# A helical minibinder against ATP synthase subunit delta

The starting design was a 78-residue minibinder that laid two helices against ATP synthase subunit delta from Eubacteriales. All structures were computed, and every verdict on binding came from a predicted score for the interface, not from measurement.

Target sequence: MTVTAQNYALVLGELNLDEQQIKAAETLLRENPLLTQVLSDPRVRFAEKEKCLDRIFTPPFSSFMKVLCKHERVYALTEIFEAYQDLCRQKAGTVQAQLLCVEPPSAEQTEKMRAFVKKKFGAVNVELDIAVQPDLLGGFILRCGDCEYDRSVKGKLDKLQQKLTGEVK

Starting design: MREEDEYAREYARKQKIARKMMKEIKKELKKAEENGGDEEEIKFLKKMLKVAMVALEIFQIRYSLYKQRLKERRRRRR

The predicted pose of the binder on its target:
Amino acid sequence: MTVTAQNYALVLGELNLDEQQIKAAETLLRENPLLTQVLSDPRVRFAEKEKCLDRIFTPPFSSFMKVLCKHERVYALTEIFEAYQDLCRQKAGTVQAQLLCVEPPSAEQTEKMRAFVKKKFGAVNVELDIAVQPDLLGGFILRCGDCEYDRSVKGKLDKLQQKLTGEVK
Amino acid sequence: MREEDEYAREYARKQKIARKMMKEIKKELKKAEENGGDEEEIKFLKKMLKVAMVALEIFQIRYSLYKQRLKERRRRRR
Repeated sequence: MTVTAQNYALVLGELNLDEQQIKAAETLLRENPLLTQVLSDPRVRFAEKEKCLDRIFTPPFSSFMKVLCKHERVYALTEIFEAYQDLCRQKAGTVQAQLLCVEPPSAEQTEKMRAFVKKKFGAVNVELDIAVQPDLLGGFILRCGDCEYDRSVKGKLDKLQQKLTGEVK
Repeated sequence: MREEDEYAREYARKQKIARKMMKEIKKELKKAEENGGDEEEIKFLKKMLKVAMVALEIFQIRYSLYKQRLKERRRRRR
């Protein structure tokens, strides 16, 4: 994901269009590669591209597409839409988390973990991926984003070992 | 001269692709209308057809431009 695509995705997010309108436009552009061929063709005049866009889209989305054409960024449309979807997921407050356990958790334990993640990260929705790892010896590891909450027996033993080797050194 | 001939051939090929795509979209649209298809699907197919038609018109303009340039240069060399 390039910085350029992220910047255009931010602009797209500021246009006050609903997500259905943007998804429909993305699908239309994906299912009609001839349109992107026209828009990216350097031999087609910008004025012709503008008329093409006005016939297919309405403001403010048509204006966004004109900016992409003017700056020769149509090649990045797929990446721009992907970045926009990431921003929408962040706005929706959906958090993905991984739970590593020695044994499959009960339904009650699973819901307690979801509630913890939801409260800790201010999430509206939690997608919890549960994996069984018996070599943790006990407890659990919760991974969310760039954070890790290690409450495993293995983790406690590794920390103790590190302390002992550091004191010897 | 060769460059303009190459461009004309490119746009002729793109026109052929666009016409084929329009033909396929028209088939899908007819099936959707006859089978009582979802109104949103019909609306989307009509939009796809319009997009292909707009693209075809641009390819036709570019093709005509380069064909005219070739014709004029051949006449001047005589």

The binder's second helix made most of the contacts. Its Phe44, Met48, Val51, Val54, Ile58 and Phe59 covered a largely nonpolar surface that included target Leu28, Leu35, Val38, Cys52 and Ile56. From the first helix, Tyr7, Glu10 and Tyr11 gathered around Arg43 in a target loop.

## The Arg43 loop and the nonpolar surface

The first mutant changed binder Arg62 to Gln. The arginine had formed a salt bridge with target Glu48, hydrogen-bonded to the Arg43 backbone and rested on Val44, close to the like charge of Arg45. Predicted affinity was far lower, and the binder could not be placed reliably. Glutamine probably lacked the reach and charge to hold these partners together.

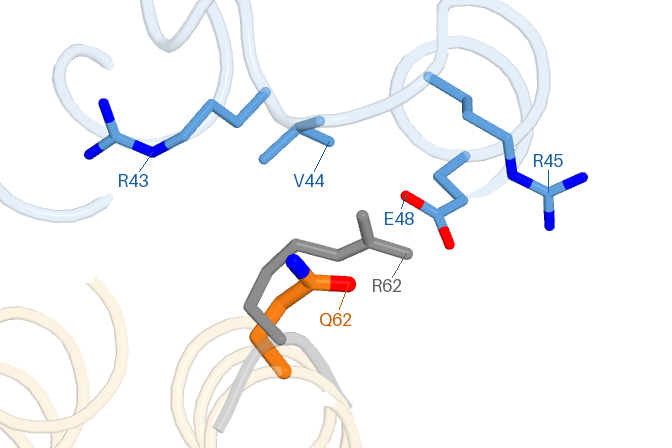
Binder Arg62 (gray) to Gln (orange), overlaid on the earlier pose, with target Arg43, Val44, Arg45 and Glu48 (blue). Dashes in these pictures mark polar contacts in a single prediction; the description keeps to bonds found in a majority of the models.

Binder Ile58, which lay against target Val38 and Val44, was changed to Asn. The mutant was inferior by the score. The binder adopted a different pose, with Asn58 hydrogen-bonded to target Asn7, suggesting that an amide was a poor partner for the two valines.

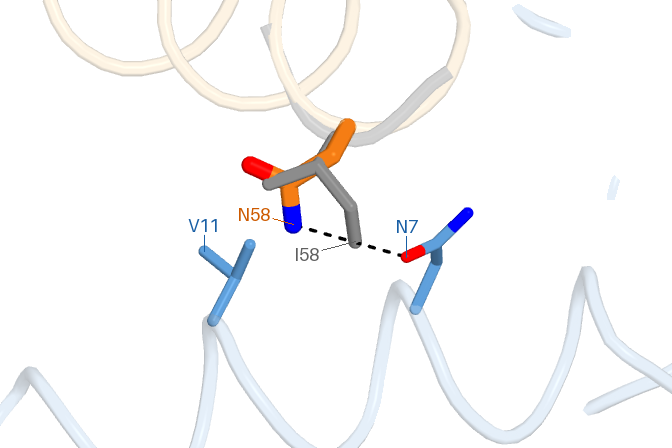
Ile58 to Asn, with the old binder overlaid on the new pose, near target Asn7 and Val11.

Binder Val54 to Thr put a hydroxyl in place of a methyl group on a residue touching target Cys52, Arg55 and Ile56. It came out far behind in the prediction, with no dependable pose. In these surroundings, the hydroxyl may have given up water without adequate compensation.

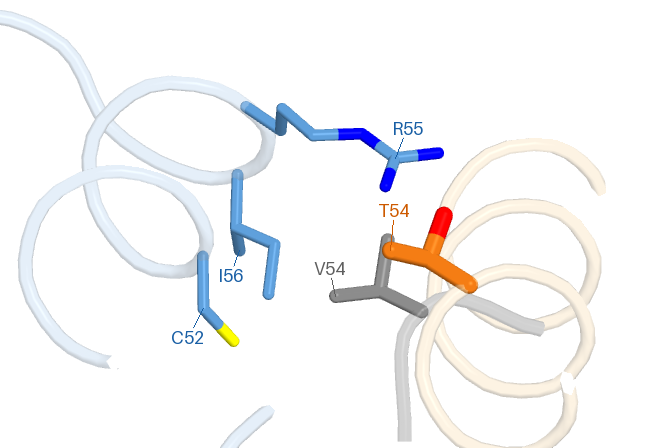
Val54 to Thr on the earlier pose, with target Cys52, Arg55 and Ile56.

Binder Tyr11 to Leu removed a side chain that lay on target Arg43 and hydrogen-bonded to both it and Asp41. Predicted affinity was much lower, and the placement became uncertain. Leucine could supply neither hydrogen bond, and the starting design may have relied on them.

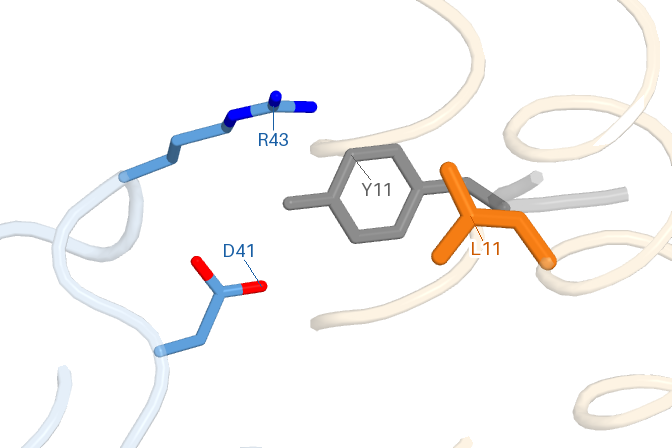
Tyr11 to Leu beside target Asp41 and Arg43.

The next mutant combined binder Tyr7 to Glu, Val51 to Leu and Ile58 to Trp. Tyr7 had touched target Arg43, Val51 had nestled among target Leu28, Asn32, Leu35 and Ile56, and Ile58 had covered target Val38 and Val44. The combination was far inferior by the score and yielded no trustworthy arrangement. Crowding by the larger side chains was plausible, but no single substitution could be blamed.

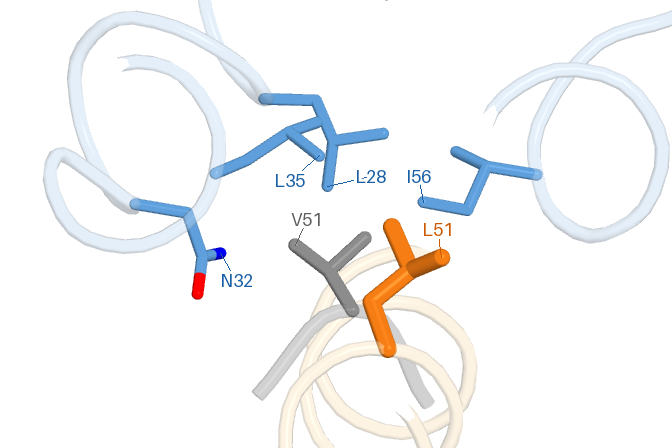
Val51 to Leu on the earlier pose, among target Leu28, Asn32, Leu35 and Ile56.

Binder Ile58 to Val took one carbon from the side chain facing target Val38 and Val44. This mutant fell far behind in the prediction, its position unresolved. Nonpolar character alone seemed insufficient, and isoleucine's reach probably mattered too. The starting design remained the running best.

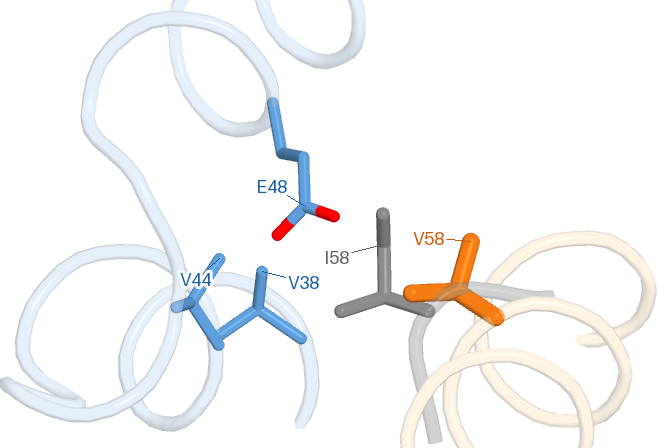
Ile58 to Val on the earlier pose, with target Val38, Val44 and Glu48.

## The edge at target Glu31 and Asn32

Binder Met48, resting against target Leu28 and Glu31, was changed to Glu. Predicted affinity was higher, and the mutant became the running best. The glutamate lay against target Asn32 and hydrogen-bonded to it, a polar pairing that likely suited this edge. Elsewhere, binder Tyr66 met target Arg43, binder Met21 left Asn32, and binder Glu10 drew near the like charge of target Asp41.

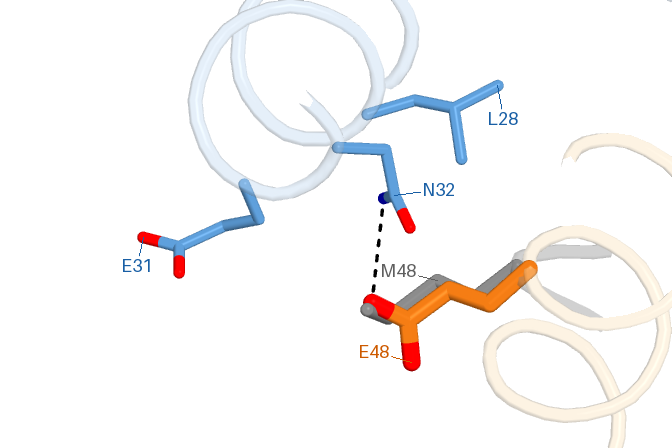
Met48 to Glu with target Leu28, Glu31 and Asn32.

The binder's new Glu48, partner to target Asn32, was then changed to Asp. By the score, the result was far inferior, and no clear binding mode emerged. Since the charge was unchanged, the shorter chain had probably failed to reach the asparagine.

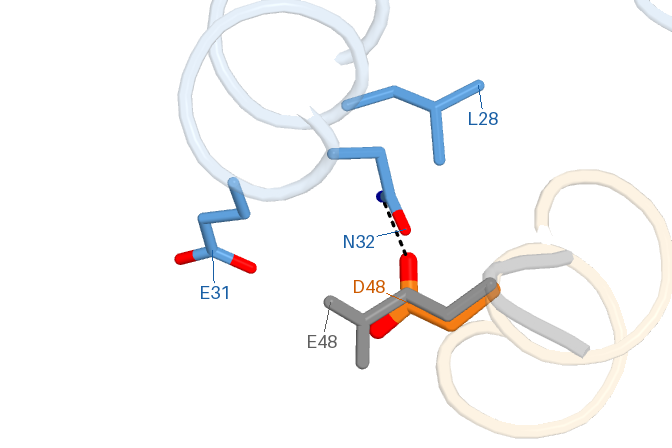
Binder Glu48 to Asp with target Leu28, Glu31 and Asn32.

## The first helix and its neighbors on the second

Binder Glu10 to Ala removed a carboxylate that formed a salt bridge with target Arg43 but also sat near Asp41. The mutant came out far behind the running best in the prediction. Alanine made no lasting contact, binder Lys14 moved away from Arg43, and binder Glu48 approached the like charge of target Glu31. The salt bridge had apparently outweighed any repulsion from Asp41.

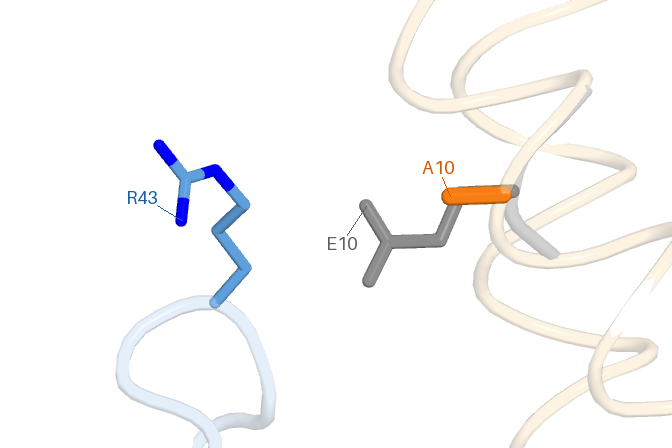
Glu10 to Ala beside target Arg43.

Binder Ala18, which only grazed target Leu34, was changed to Ile. Predicted affinity dropped sharply, and the complex had no well-defined geometry. There may have been too little room for a branched side chain.

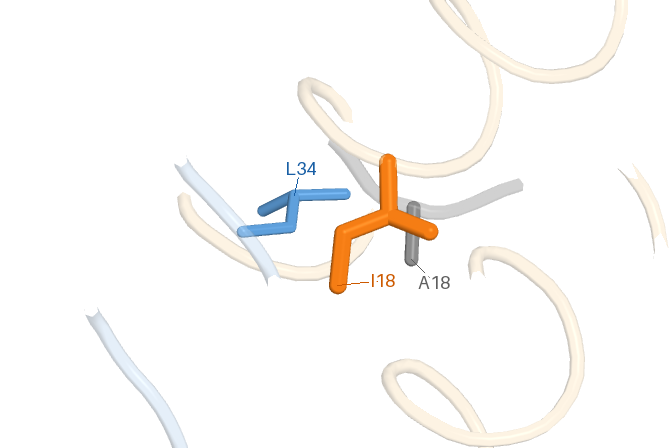
Ala18 to Ile on the earlier pose, beside target Leu34.

Binder Lys47 to Arg, Val54 to Ile and Ala55 to His were tried together. The lysine had touched target Leu28 and Ile56, hydrogen-bonding to the latter's backbone, while the valine met target Cys52 and Arg55 and the alanine met Leu34. The mutant was far inferior by the score. In its altered pose, Arg47 paired with target Glu31, His55 brushed target Asn32, and Ile54 occupied the site formerly held by binder Val51. Added bulk may have displaced the helix, though the individual effects could not be separated.

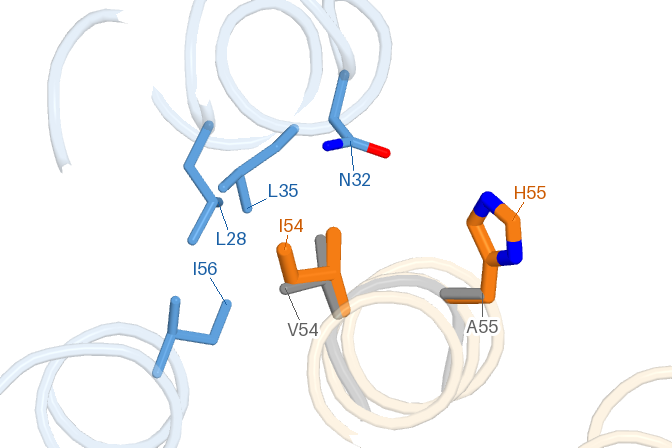
Val54 to Ile and Ala55 to His, with the old binder overlaid on the new pose, among target Leu28, Asn32, Leu35 and Ile56.

Another mutant joined binder Tyr7 to Asn, Lys47 to Leu and Arg62 to Gln. These residues had supplied, respectively, a ring against target Arg43, a hydrogen bond to the target Ile56 backbone and a salt bridge to target Glu48. Predicted affinity was far lower, with no reliable placement. Arg62 to Gln had been costly alone in the starting design and probably contributed here.

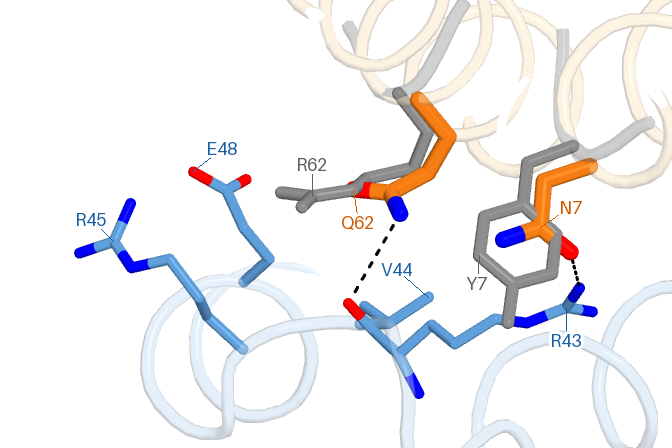
Arg62 to Gln and Tyr7 to Asn, with target Arg43, Val44, Arg45 and Glu48.

Binder Tyr11 to Leu was repeated with Glu at binder position 48, again removing hydrogen bonds to target Asp41 and Arg43. It came out about level with the running best in the prediction and was not retained. Leucine had no consistent target partner, and the binder sat differently. The tyrosine's value seemed to depend on sequence context and pose, although the contacts did not explain the tie.

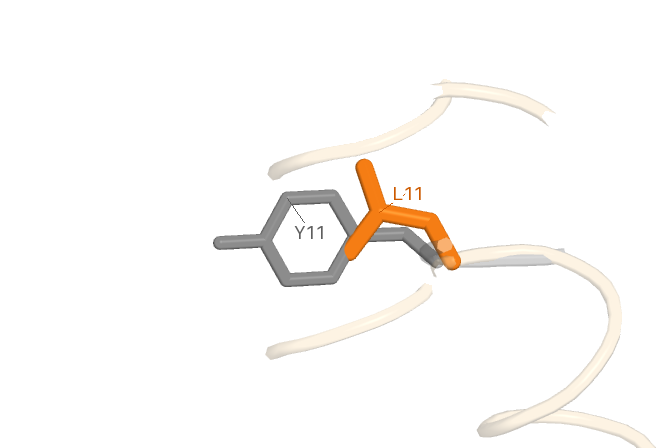
Tyr11 to Leu, with the old binder overlaid on the new pose and no target residue near enough to draw.

Binder Tyr7, lying against target Arg43, was changed to Val. The mutant proved far inferior by the score and could not be positioned with confidence. A small branched side chain probably could not replace the broad surface that a ring offers to arginine.

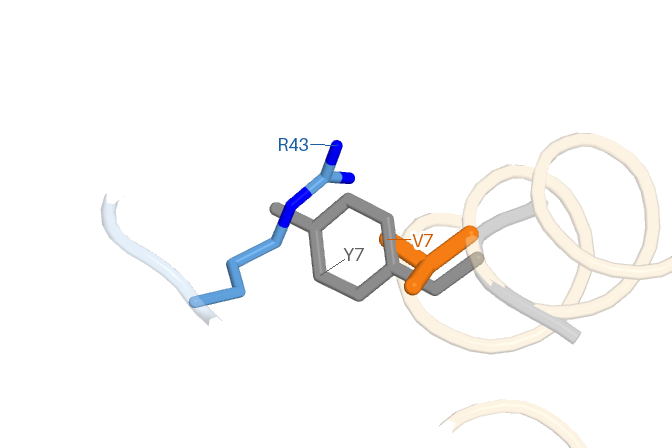
Tyr7 to Val beside target Arg43.

## Around target Asn32 and Leu34

Binder Glu48 to Gln kept the length of the side chain bonded to target Asn32 while removing its charge. The mutant came out ahead in the prediction and became the running best. Glutamine preserved both the packing and the hydrogen bond, and binder Glu10 no longer lay close to target Asp41. A neutral amide may have been easier to accommodate near target Glu31.

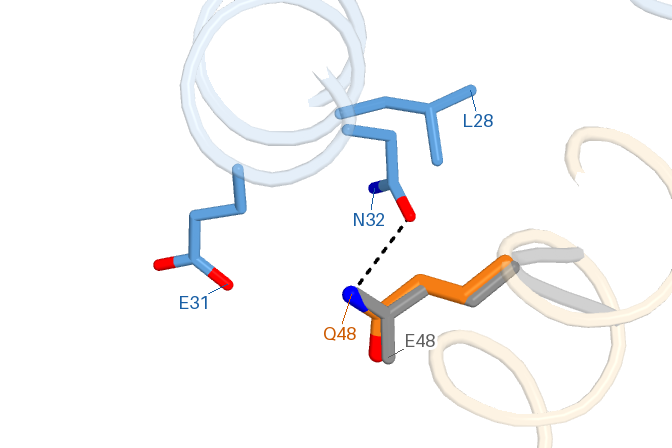
Binder Glu48 to Gln with target Leu28, Glu31 and Asn32.

Binder Ala18 to Trp placed a large ring where a methyl group had just reached target Leu34. Predicted affinity was much lower, and no convincing pose was found. As with isoleucine, excess bulk was the likely cause.

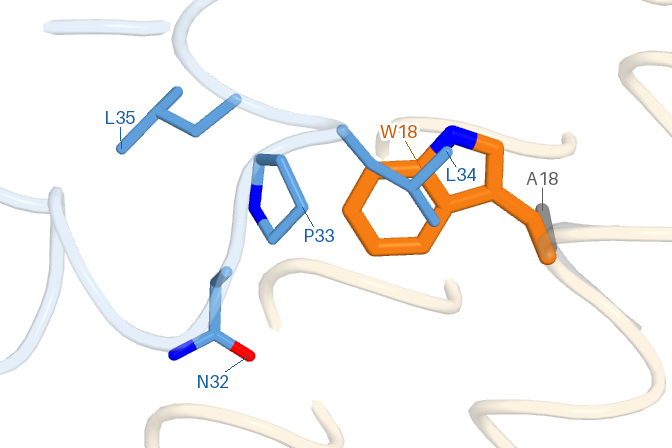
Ala18 to Trp on the earlier pose, with target Asn32, Pro33, Leu34 and Leu35.

Binder Glu24 to Arg, Ala52 to Asn and Val54 to Thr were made together. Of the old residues, only the valine had steadily touched the target, at Cys52 and Arg55. The mutant was superior by the score, and all three substitutions were kept. Asn52 added a hydrogen bond to target Asn32, Thr54 retained the contact with target Cys52, and Arg24 had no regular partner on the target. Binder Ile17 replaced Met21 against target Leu34, and binder Lys14 withdrew from the like charge of target Arg43. The new hydrogen bond may have helped, but no mutant isolated it. Threonine, so costly in the starting design, was at least tolerated in this setting.

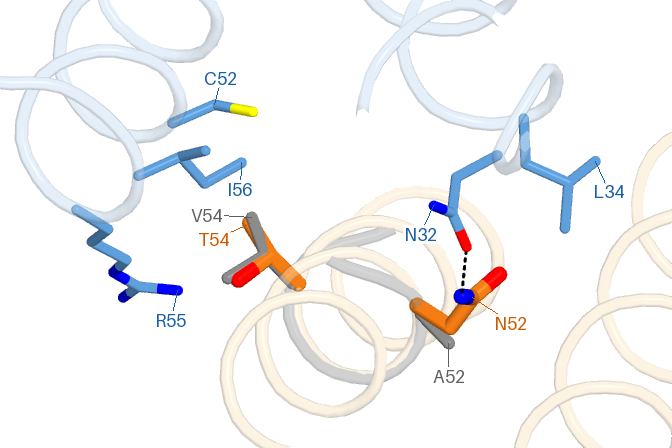
Val54 to Thr and Ala52 to Asn, with target Asn32, Leu34, Cys52, Arg55 and Ile56.

## The interface as a whole

That mutant was the best overall, differing from the start by Glu24 to Arg, Met48 to Gln, Ala52 to Asn and Val54 to Thr. Its predicted affinity was far higher than the starting design's, and its interface was modelled with confidence.

Final design: MREEDEYAREYARKQKIARKMMKRIKKELKKAEENGGDEEEIKFLKKQLKVNMTALEIFQIRYSLYKQRLKERRRRRR

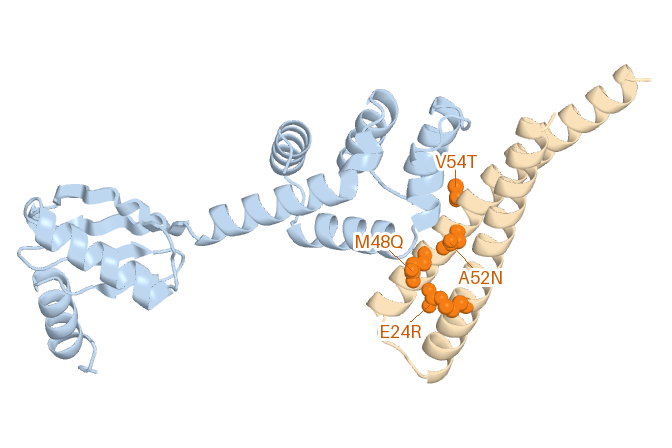
The final complex, with the target pale blue, the binder pale orange and the side chains that differ from the start as orange spheres.

The predictions favored a closely fitted nonpolar face, with binder Phe44 and Val51 over target Leu28, and binder Ile58 and Phe59 over target Val38. Alongside it, binder Lys47 and Lys50 hydrogen-bonded to the target backbone, and binder Glu57 paired with target Arg55. Several of these positions were never varied alone. Target Asn32 was best served by a long, neutral hydrogen-bonding side chain at binder position 48, joined in the best design by Asn52.

At the target's Arg43 loop, the predictions favored a binder with an aromatic ring at position 7, a carboxylate at 10 and an arginine at 62 reaching to target Glu48. The need for binder Tyr11 and the tolerance of Thr54 depended on context. The changes to avoid in the binder were added bulk at 18, a short acid at 48, a smaller or polar residue at 58, loss of the salt bridges at 10 or 62, and enlarging several residues of the nonpolar face at once.